Side-chain changes in a minibinder against an Escherichia coli DNA methyltransferase

The target is an adenine-specific, site-specific DNA methyltransferase from Escherichia coli, and the sequence used may be a single domain of it. The site consists of a beta strand together with a neighbouring helix and the surrounding loops.

Target sequence: MSKELLSGTPLKWVGGKSRIMNTLKAHLPEADCLVEPFVGGASVFMNTSYKRYILGDSNGALINFYRQARDNSDSLIDEAKTLFLNHNNRGDYLIIRETFNAENHAFLNSRTGISDRRELRLAAMFLYLNRHSFNGLFRVNGKGDFNVPFGCYRKPYFPEREIRAFADKANSTRTLLIHADFKDTLNSASHLFGMGNTLCVYCDPPYLQFSGRDNFTAYGKTIR

Starting 64-residue binder: MIIFVIRFKVGKGYQSDGDVKKTLEFLKKLIEENKDNPSMVELLEFLQKFVIKYADSEYAKIFR

Co-folded model of the target and the binder:
């Protein structure tokens, strides 16, 4: 039972694919590029072998985290380690959550982006919250504030290996990371690859997860 | 939760009208099966338009 059979991902995320990954891979067609308009936790990205990837998500903080992991992995790891150190308690969690919300609002409302340093720190806070929040949920209220309670884990896992693996793969495949809804992500994919290329579009939308089960056998077979 | 995949070739040299037809029929079936989920219908209808616009086949051109 080796971790080498299934590549880990940097984040805890709803809709993990570990149990169905072999079935998914058997049904994924060959193509020049895999497009994920709802990348989420990036488990399909980490566990497939396409030449190129386009990874999109409407969650701007998530895409910022992946961009920092791709482009600045050493700095991201160092910054996140300082947040993990001695901050596994509810008081510090709530302070970091409040700081994240203020910085995330600034990030999402900026036409030109916030500073490189602030974007790096935002990504580090995103990782901290992911590993210290209840079930690793990402949930926002009507004002766009992340509001997940403290998870009370005894020793939150720091995913250094997974961040480095993500960076290596994203750079070796020249992966594009797009903060956009699925319509803009798909339109970007068509413009970027030009005529003659094949696209595989893998859709795992976050709509209606009543049972929490992933059911890949639903209707993907006829276009495999 | 529904996970699905479509595959197609962008632009000139598309493989066959049969492959595009199968993809569009698959999407039509998914739309009917998810008709009570407006967000899912919106995604699936967009994918139909996306395939029609970018697939280079005689079948797709009928719908343009």
């Amino acid at each position: 039972m080796s971790k080498e059979l299934l590549s880990g991902t940097p984040l805890k995320w709803v809709g993990g694919k570990s149990r169905i990954m072999n079935t998914l891979k058997a049904h994924l067609p060959e193509a020049d590029c895999l497009v994920e308009p709802f990348v989420g936790g990036a488990s399909v990205f980490m566990n497939t072998s396409y030449k190129r990837y386009i990874l999109g998500d409407s969650n701007g903080a998530l895409i910022n985290f992946y961009r920092q992991a791709r482009d600045n992995s050493d700095s991201l790891i160092d910054e996140a380690k300082t947040l993990f150190l001695n901050h596994n308690n509810r008081g510090d969690y709530l302070i970091i959550r409040e700081t994240f919300n203020a910085e995330n609002h600034a990030f999402l409302n900026s036409r030109t982006g916030i500073s490189d340093r602030r974007e790096l720190r935002l990504a580090a806070m995103f990782l901290y919250l992911n590993r210290h929040s209840f079930n690793g949920l990402f949930r926002v209220n009507g004002k766009g504030d992340f509001n997940v309670p403290f998870g009370c884990y005894r020793k939150p896992y720091f995913p250094e290996r997974e961040i480095r693996a993500f960076a290596d793969k994203a750079n070796s495949t020249r992966t594009l990371l797009i903060h956009a809804d699925f319509k803009d992500t798909l339109n970007s994919a068509s413009h970027l690859f030009g005529m003659g290329n094949t696209l595989c579009v893998y859709c795992d939308p976050p709509y209606l997860q009543f049972s929490g089960r992933d059911n890949f056998t639903a209707y993907g077979k006829t276009i495999r | 939760m529904i996970i699905f995949v479509i595959r197609f070739k962008v632009g000139k040299g598309y493989q066959s009208d049969g492959d595009v037809k199968k993809t569009l029929e698959f999407l039509k079936k998914l739309i009917e099966e998810n008709k009570d989920n407006p967000s899912m219908v919106e995604l699936l209808e967009f994918l139909q338009k996306f395939v029609i616009k970018y697939a280079d086949s005689e079948y797709a051109k009928i719908f343009r």

All structures and binding outcomes here are computed, not measured. In the starting model, binder residues 4 to 10 form a strand that pairs with target residues G196 to C203, while the binder's second helix lies against target F182, K183, L186, S190, P205 and Y207. Each round modifies the current lead, initially this design, and is judged against it.

Round 1 tries F4I and V20D, and predicted binding holds about steady. In the binder strand, F4 packs against target C203 and shares a backbone hydrogen bond with it, whereas I4 only grazes target V201 in a different pose. Position 20, in the first helix, has no consistent target contact before or after. Neither change is kept.

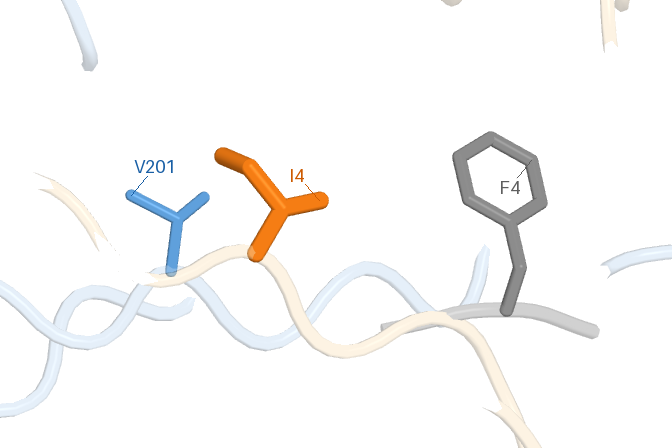
F4I near target V201, with the old binder laid onto the new pose, the old side chain in gray, the new one in orange and target residues in blue. Only one of the repeated predictions is pictured each time, with dashes for its possible hydrogen bonds; a bond that most other predictions lack is treated as absent in the text.

Round 2 changes the strand by K9F, and the modelled hold on the target loosens. K9 rests against target G196 and T198, but the F9 variant cannot be placed reliably, so its contacts offer no explanation. The change is discarded.

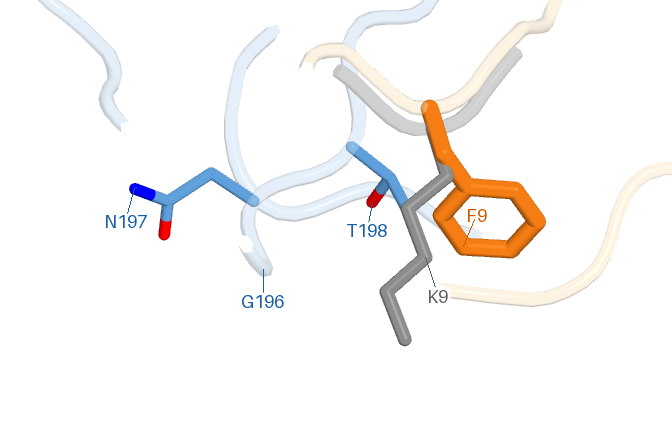
K9F with target G196, N197 and T198.

In round 3, the predicted outcome of N37D is a loss of engagement. N37, in the loop between the binder's helices, contacts target L208. D37 only brushes target Y207, and binder L43 loses its packing against that tyrosine. A negative charge may be poorly suited to this largely nonpolar patch, and N37 stays.

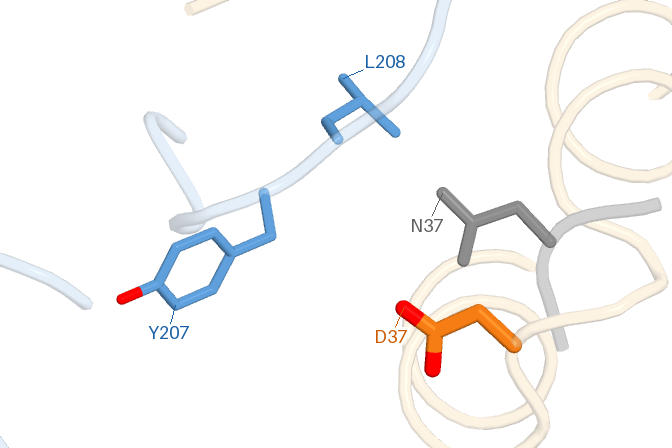
N37D with target Y207 and L208.

In round 4, F8I with M40I compromises predicted affinity. Strand position 8 keeps its backbone hydrogen bond to target L199. In the second helix, M40 reaches target P205 and Y207, while the shorter, branched I40 reaches only Y207. That lost packing may contribute, although the changes are not tested separately. Both are dropped.

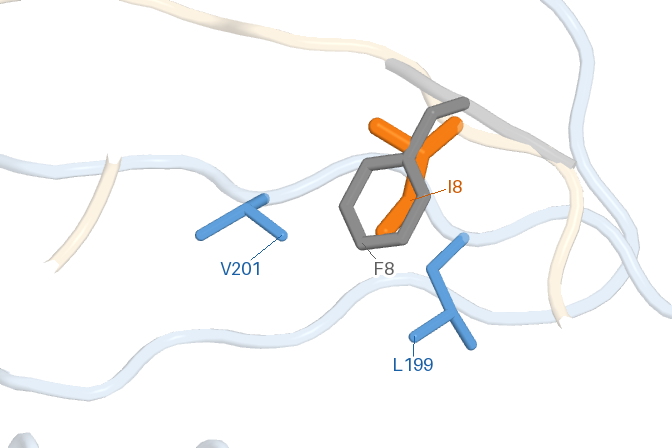
F8I with target L199 and V201.

Under E33K and Y54H in round 5, modelled binding is worse. E33, in the first helix, has no stable target contact, whereas Y54, in the second, packs against target S190 and hydrogen bonds to it. Histidine might be too short to do the same, but the variant has no dependable pose and the charge reversal could also matter. The current lead stands.

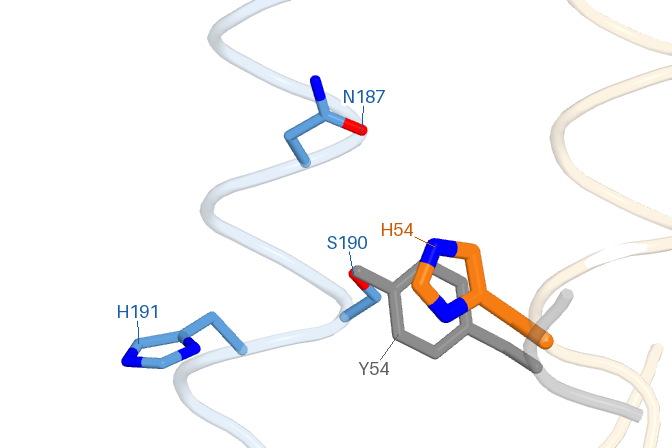
Y54H with target N187, S190 and H191.

Round 6 tries I2M, and predicted binding rises. In the binder's N-terminal loop, I2 lightly contacts target C203, D204, P205 and A218, and M2 only skims C203 and P205. These marginal contacts do not explain the gain. The variant becomes the current lead.

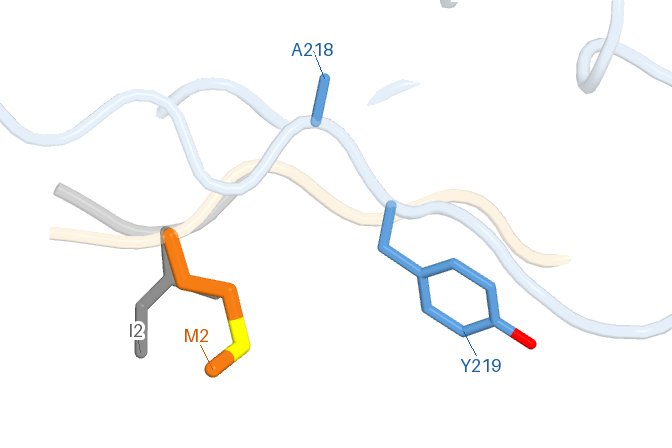
I2M with target A218 and Y219.

Round 7 changes the strand by V5L and I6P, and the computed hold is looser. Position 5 moves from target L28, P29 and Y202 to C203. Position 6 exchanges its packing and backbone hydrogen bond with target V201 for contact with Y202 and D204. As the pose shifts, binder I3 loses target K17, Y202 and D204, though the second helix picks up C203 and F193. Proline lacks an amide hydrogen and plausibly disrupts strand pairing, but V5L may share responsibility. Neither is retained.

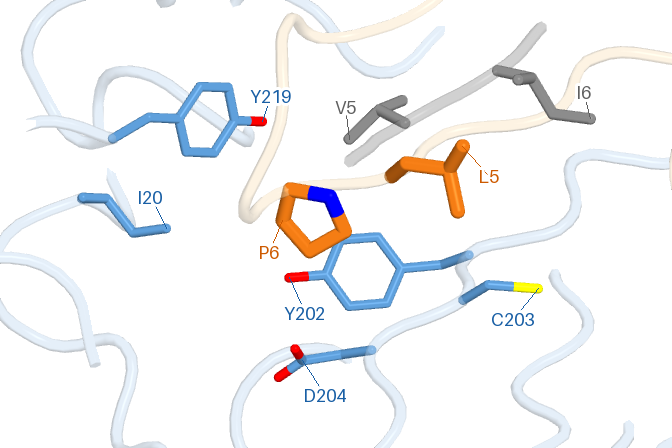
V5L and I6P with target I20, Y202, C203, D204 and Y219, the old binder overlaid on the new pose.

In round 8, the predicted outcome of K9F, now alongside M2, is a large loss. K9 lies against target G196 in the current lead, while F9 lies against T198. This small difference hardly accounts for the size of the drop, but together with round 2 the result suggests that a rigid aromatic ring fits here less well than a flexible, charged chain. K9 remains.

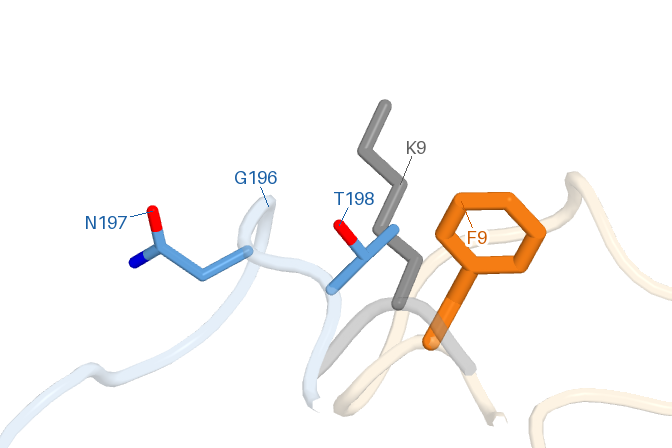
K9F beside target G196, N197 and T198.

In round 9, F8I with V10D severely compromises expected affinity. The binder adopts another pose, in which position 8 gives up its backbone bond to target L199 and meets L208 and F210. V10 packs against target L199 and bonds to the backbone of G196 and N197, whereas D10 has no lasting contact. The cost of burying a carboxylate beside leucine is a possible cause, though V10D is not tested alone. The pair is rejected.

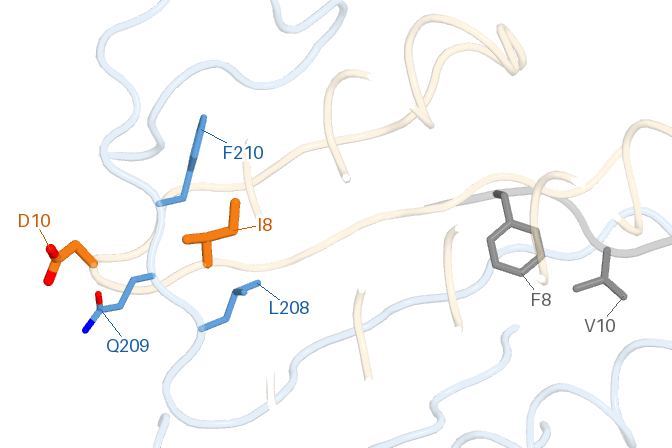
V10D and F8I with target L208, Q209 and F210, the old binder overlaid on the new pose.

Under F4I and F8I in round 10, predicted binding is better. The two positions keep their backbone bonds to target C203 and L199, respectively. Position 4 no longer packs against C203, and binder L43 and L47 now do, so a smaller side chain may let the second helix settle closer. Neither change can be credited alone, and each appears earlier in pairs that bring no gain. Both join the current lead.

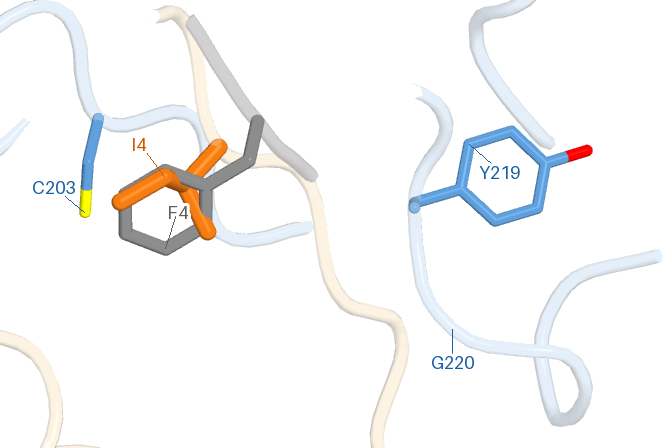
F4I with target C203, Y219 and G220.

Round 11 tries I3N and F46W, and modelled binding drops. Loop residue I3 sits against target K17, Y202 and D204, while the polar N3 makes only glancing contact with D204 and N215. In the second helix, W46 keeps target F182, K183 and L186 and adds N187. The pose shifts, bringing binder V10, F50 and Y54 onto target F193 but costing the strand contacts with T198 and G196, including a backbone bond. The losses appear to outweigh the additions, and neither change is kept.

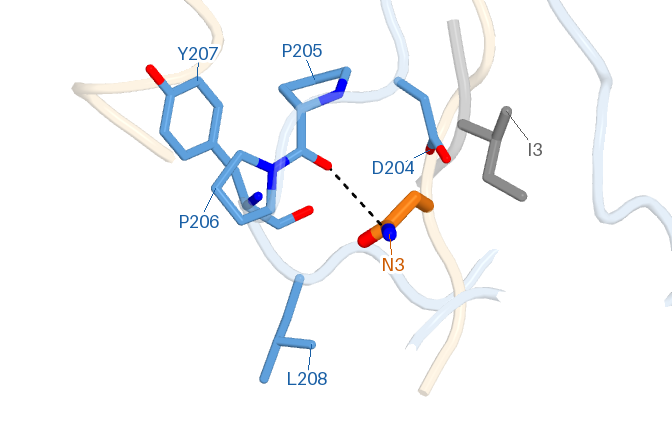
I3N with target D204 through L208, the old binder overlaid on the new pose.

Round 12 changes the second helix by L43I, and the predicted hold loosens. L43 fits among target F38, F182, C203, P205 and Y207, and I43 retains all but C203. Because the two residues are isomers, shape is the likely issue: isoleucine branches nearer the backbone and is also less favourable in helices. L43 stays.

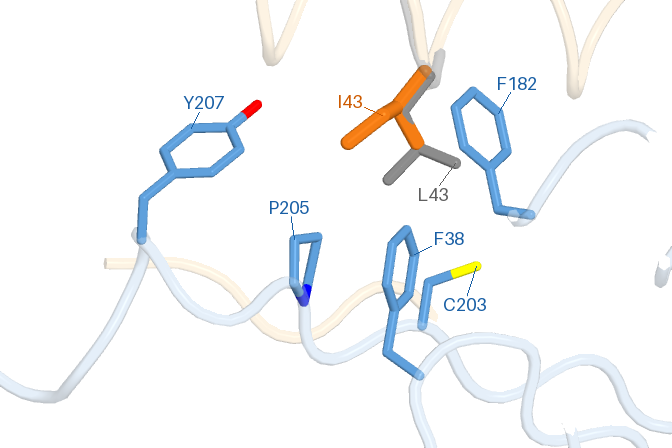
L43I with target F38, F182, C203, P205 and Y207.

In round 13, the computed outcome of D19L and F26A, both in the first helix, is a loss. Position 19 has no regular target contact in either form. F26 leans on target T217, whereas A26 scarcely reaches I223, and the shifted pose brings binder M40 against target L208. Removing the ring may weaken the interface or the binder's own core, but D19L cannot be excluded. Both are set aside.

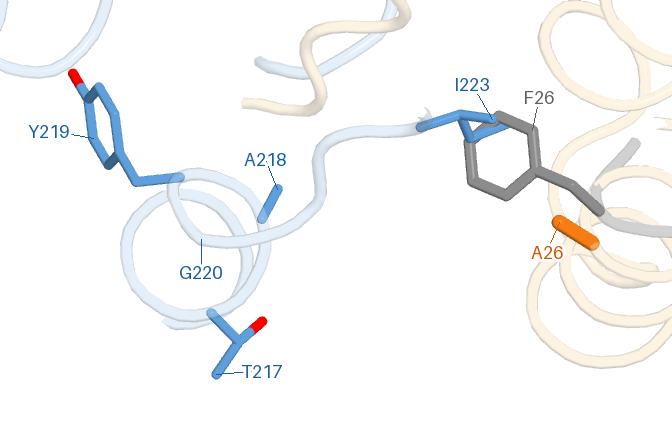
F26A with target T217, A218, Y219, G220 and I223.

In round 14, R7K with V10F largely spares predicted affinity. Like arginine, K7 contacts target P29 and T198 and bonds to the E30 backbone, and it adds Y219. F10 preserves the backbone bonds and the packing with target L199, trading G194 for S190 and F193, while binder K9 loses target G196. With no clear gain, the current lead is unchanged.

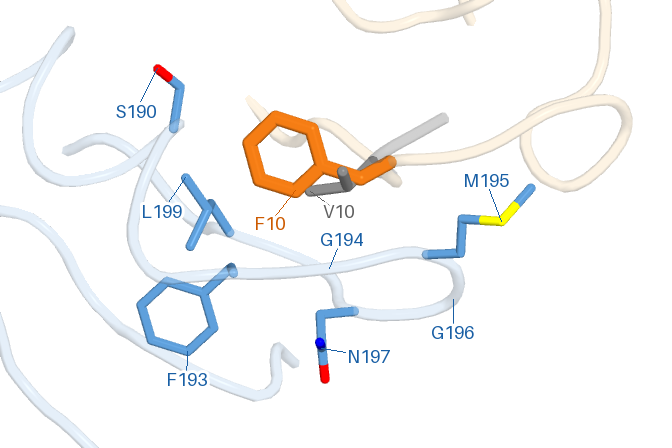
V10F with target S190, F193 through N197, and L199.

Under V10F and A55T in round 15, modelled binding is better. F10 again bonds to the backbone of target G196 and N197, and it packs against S190 and L199 where V10 meets G194 and L199. Position 55, in the second helix, has no persistent target contact as either residue. The larger ring may fill this site more fully, but V10F brings no clear gain when paired with R7K, so the contacts do not settle which change is responsible. Both are carried forward.

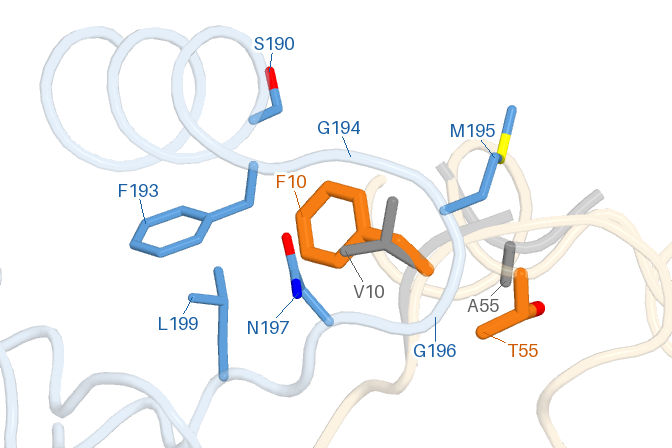
V10F and A55T with target S190, F193 through N197, and L199.

The best design overall carries I2M, F4I, F8I, V10F and A55T. It is predicted to bind far better than the starting design, and its interface is modelled with confidence.

Final sequence: MMIIVIRIKFGKGYQSDGDVKKTLEFLKKLIEENKDNPSMVELLEFLQKFVIKYTDSEYAKIFR

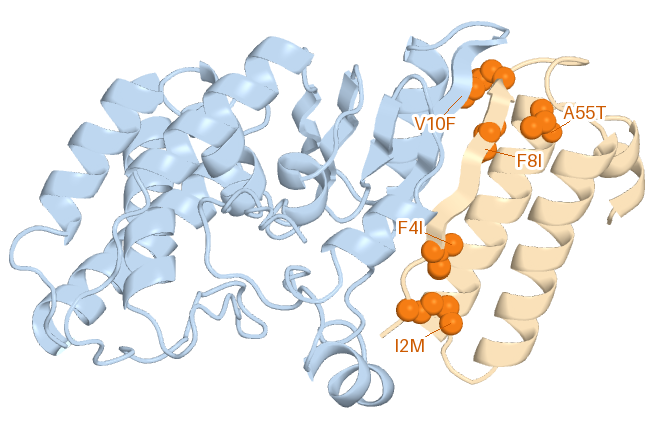
The whole final complex, with the target in pale blue, the binder in pale orange and side chains that differ from the start as orange spheres.

The predictions favor a binder strand whose positions 4, 6, 8 and 10 pair with the backbone of target C203, V201, L199, N197 and G196. Nonpolar residues suit these positions, with isoleucine at 4, 6 and 8 and valine or phenylalanine at 10. Binder I3 and V5 add aliphatic packing around target Y202, a long basic side chain at 7 reaches the target E30 backbone, and lysine is preferred to phenylalanine at 9. In the second helix, the favored design places L43 in the pocket of target F38, F182, C203, P205 and Y207, flanked by the binder's nonpolar M40 and L47. Binder E42 forms a salt bridge with target K183, and the aromatic F46, F50 and Y54 cover the target helix from F182 to S190. The models argue directly against K9F, N37D and L43I. Less certainly, because the evidence comes from paired changes, they also discourage proline in the strand, polar or acidic residues at 3 and 10, and shorter side chains at 26, 40 and 54.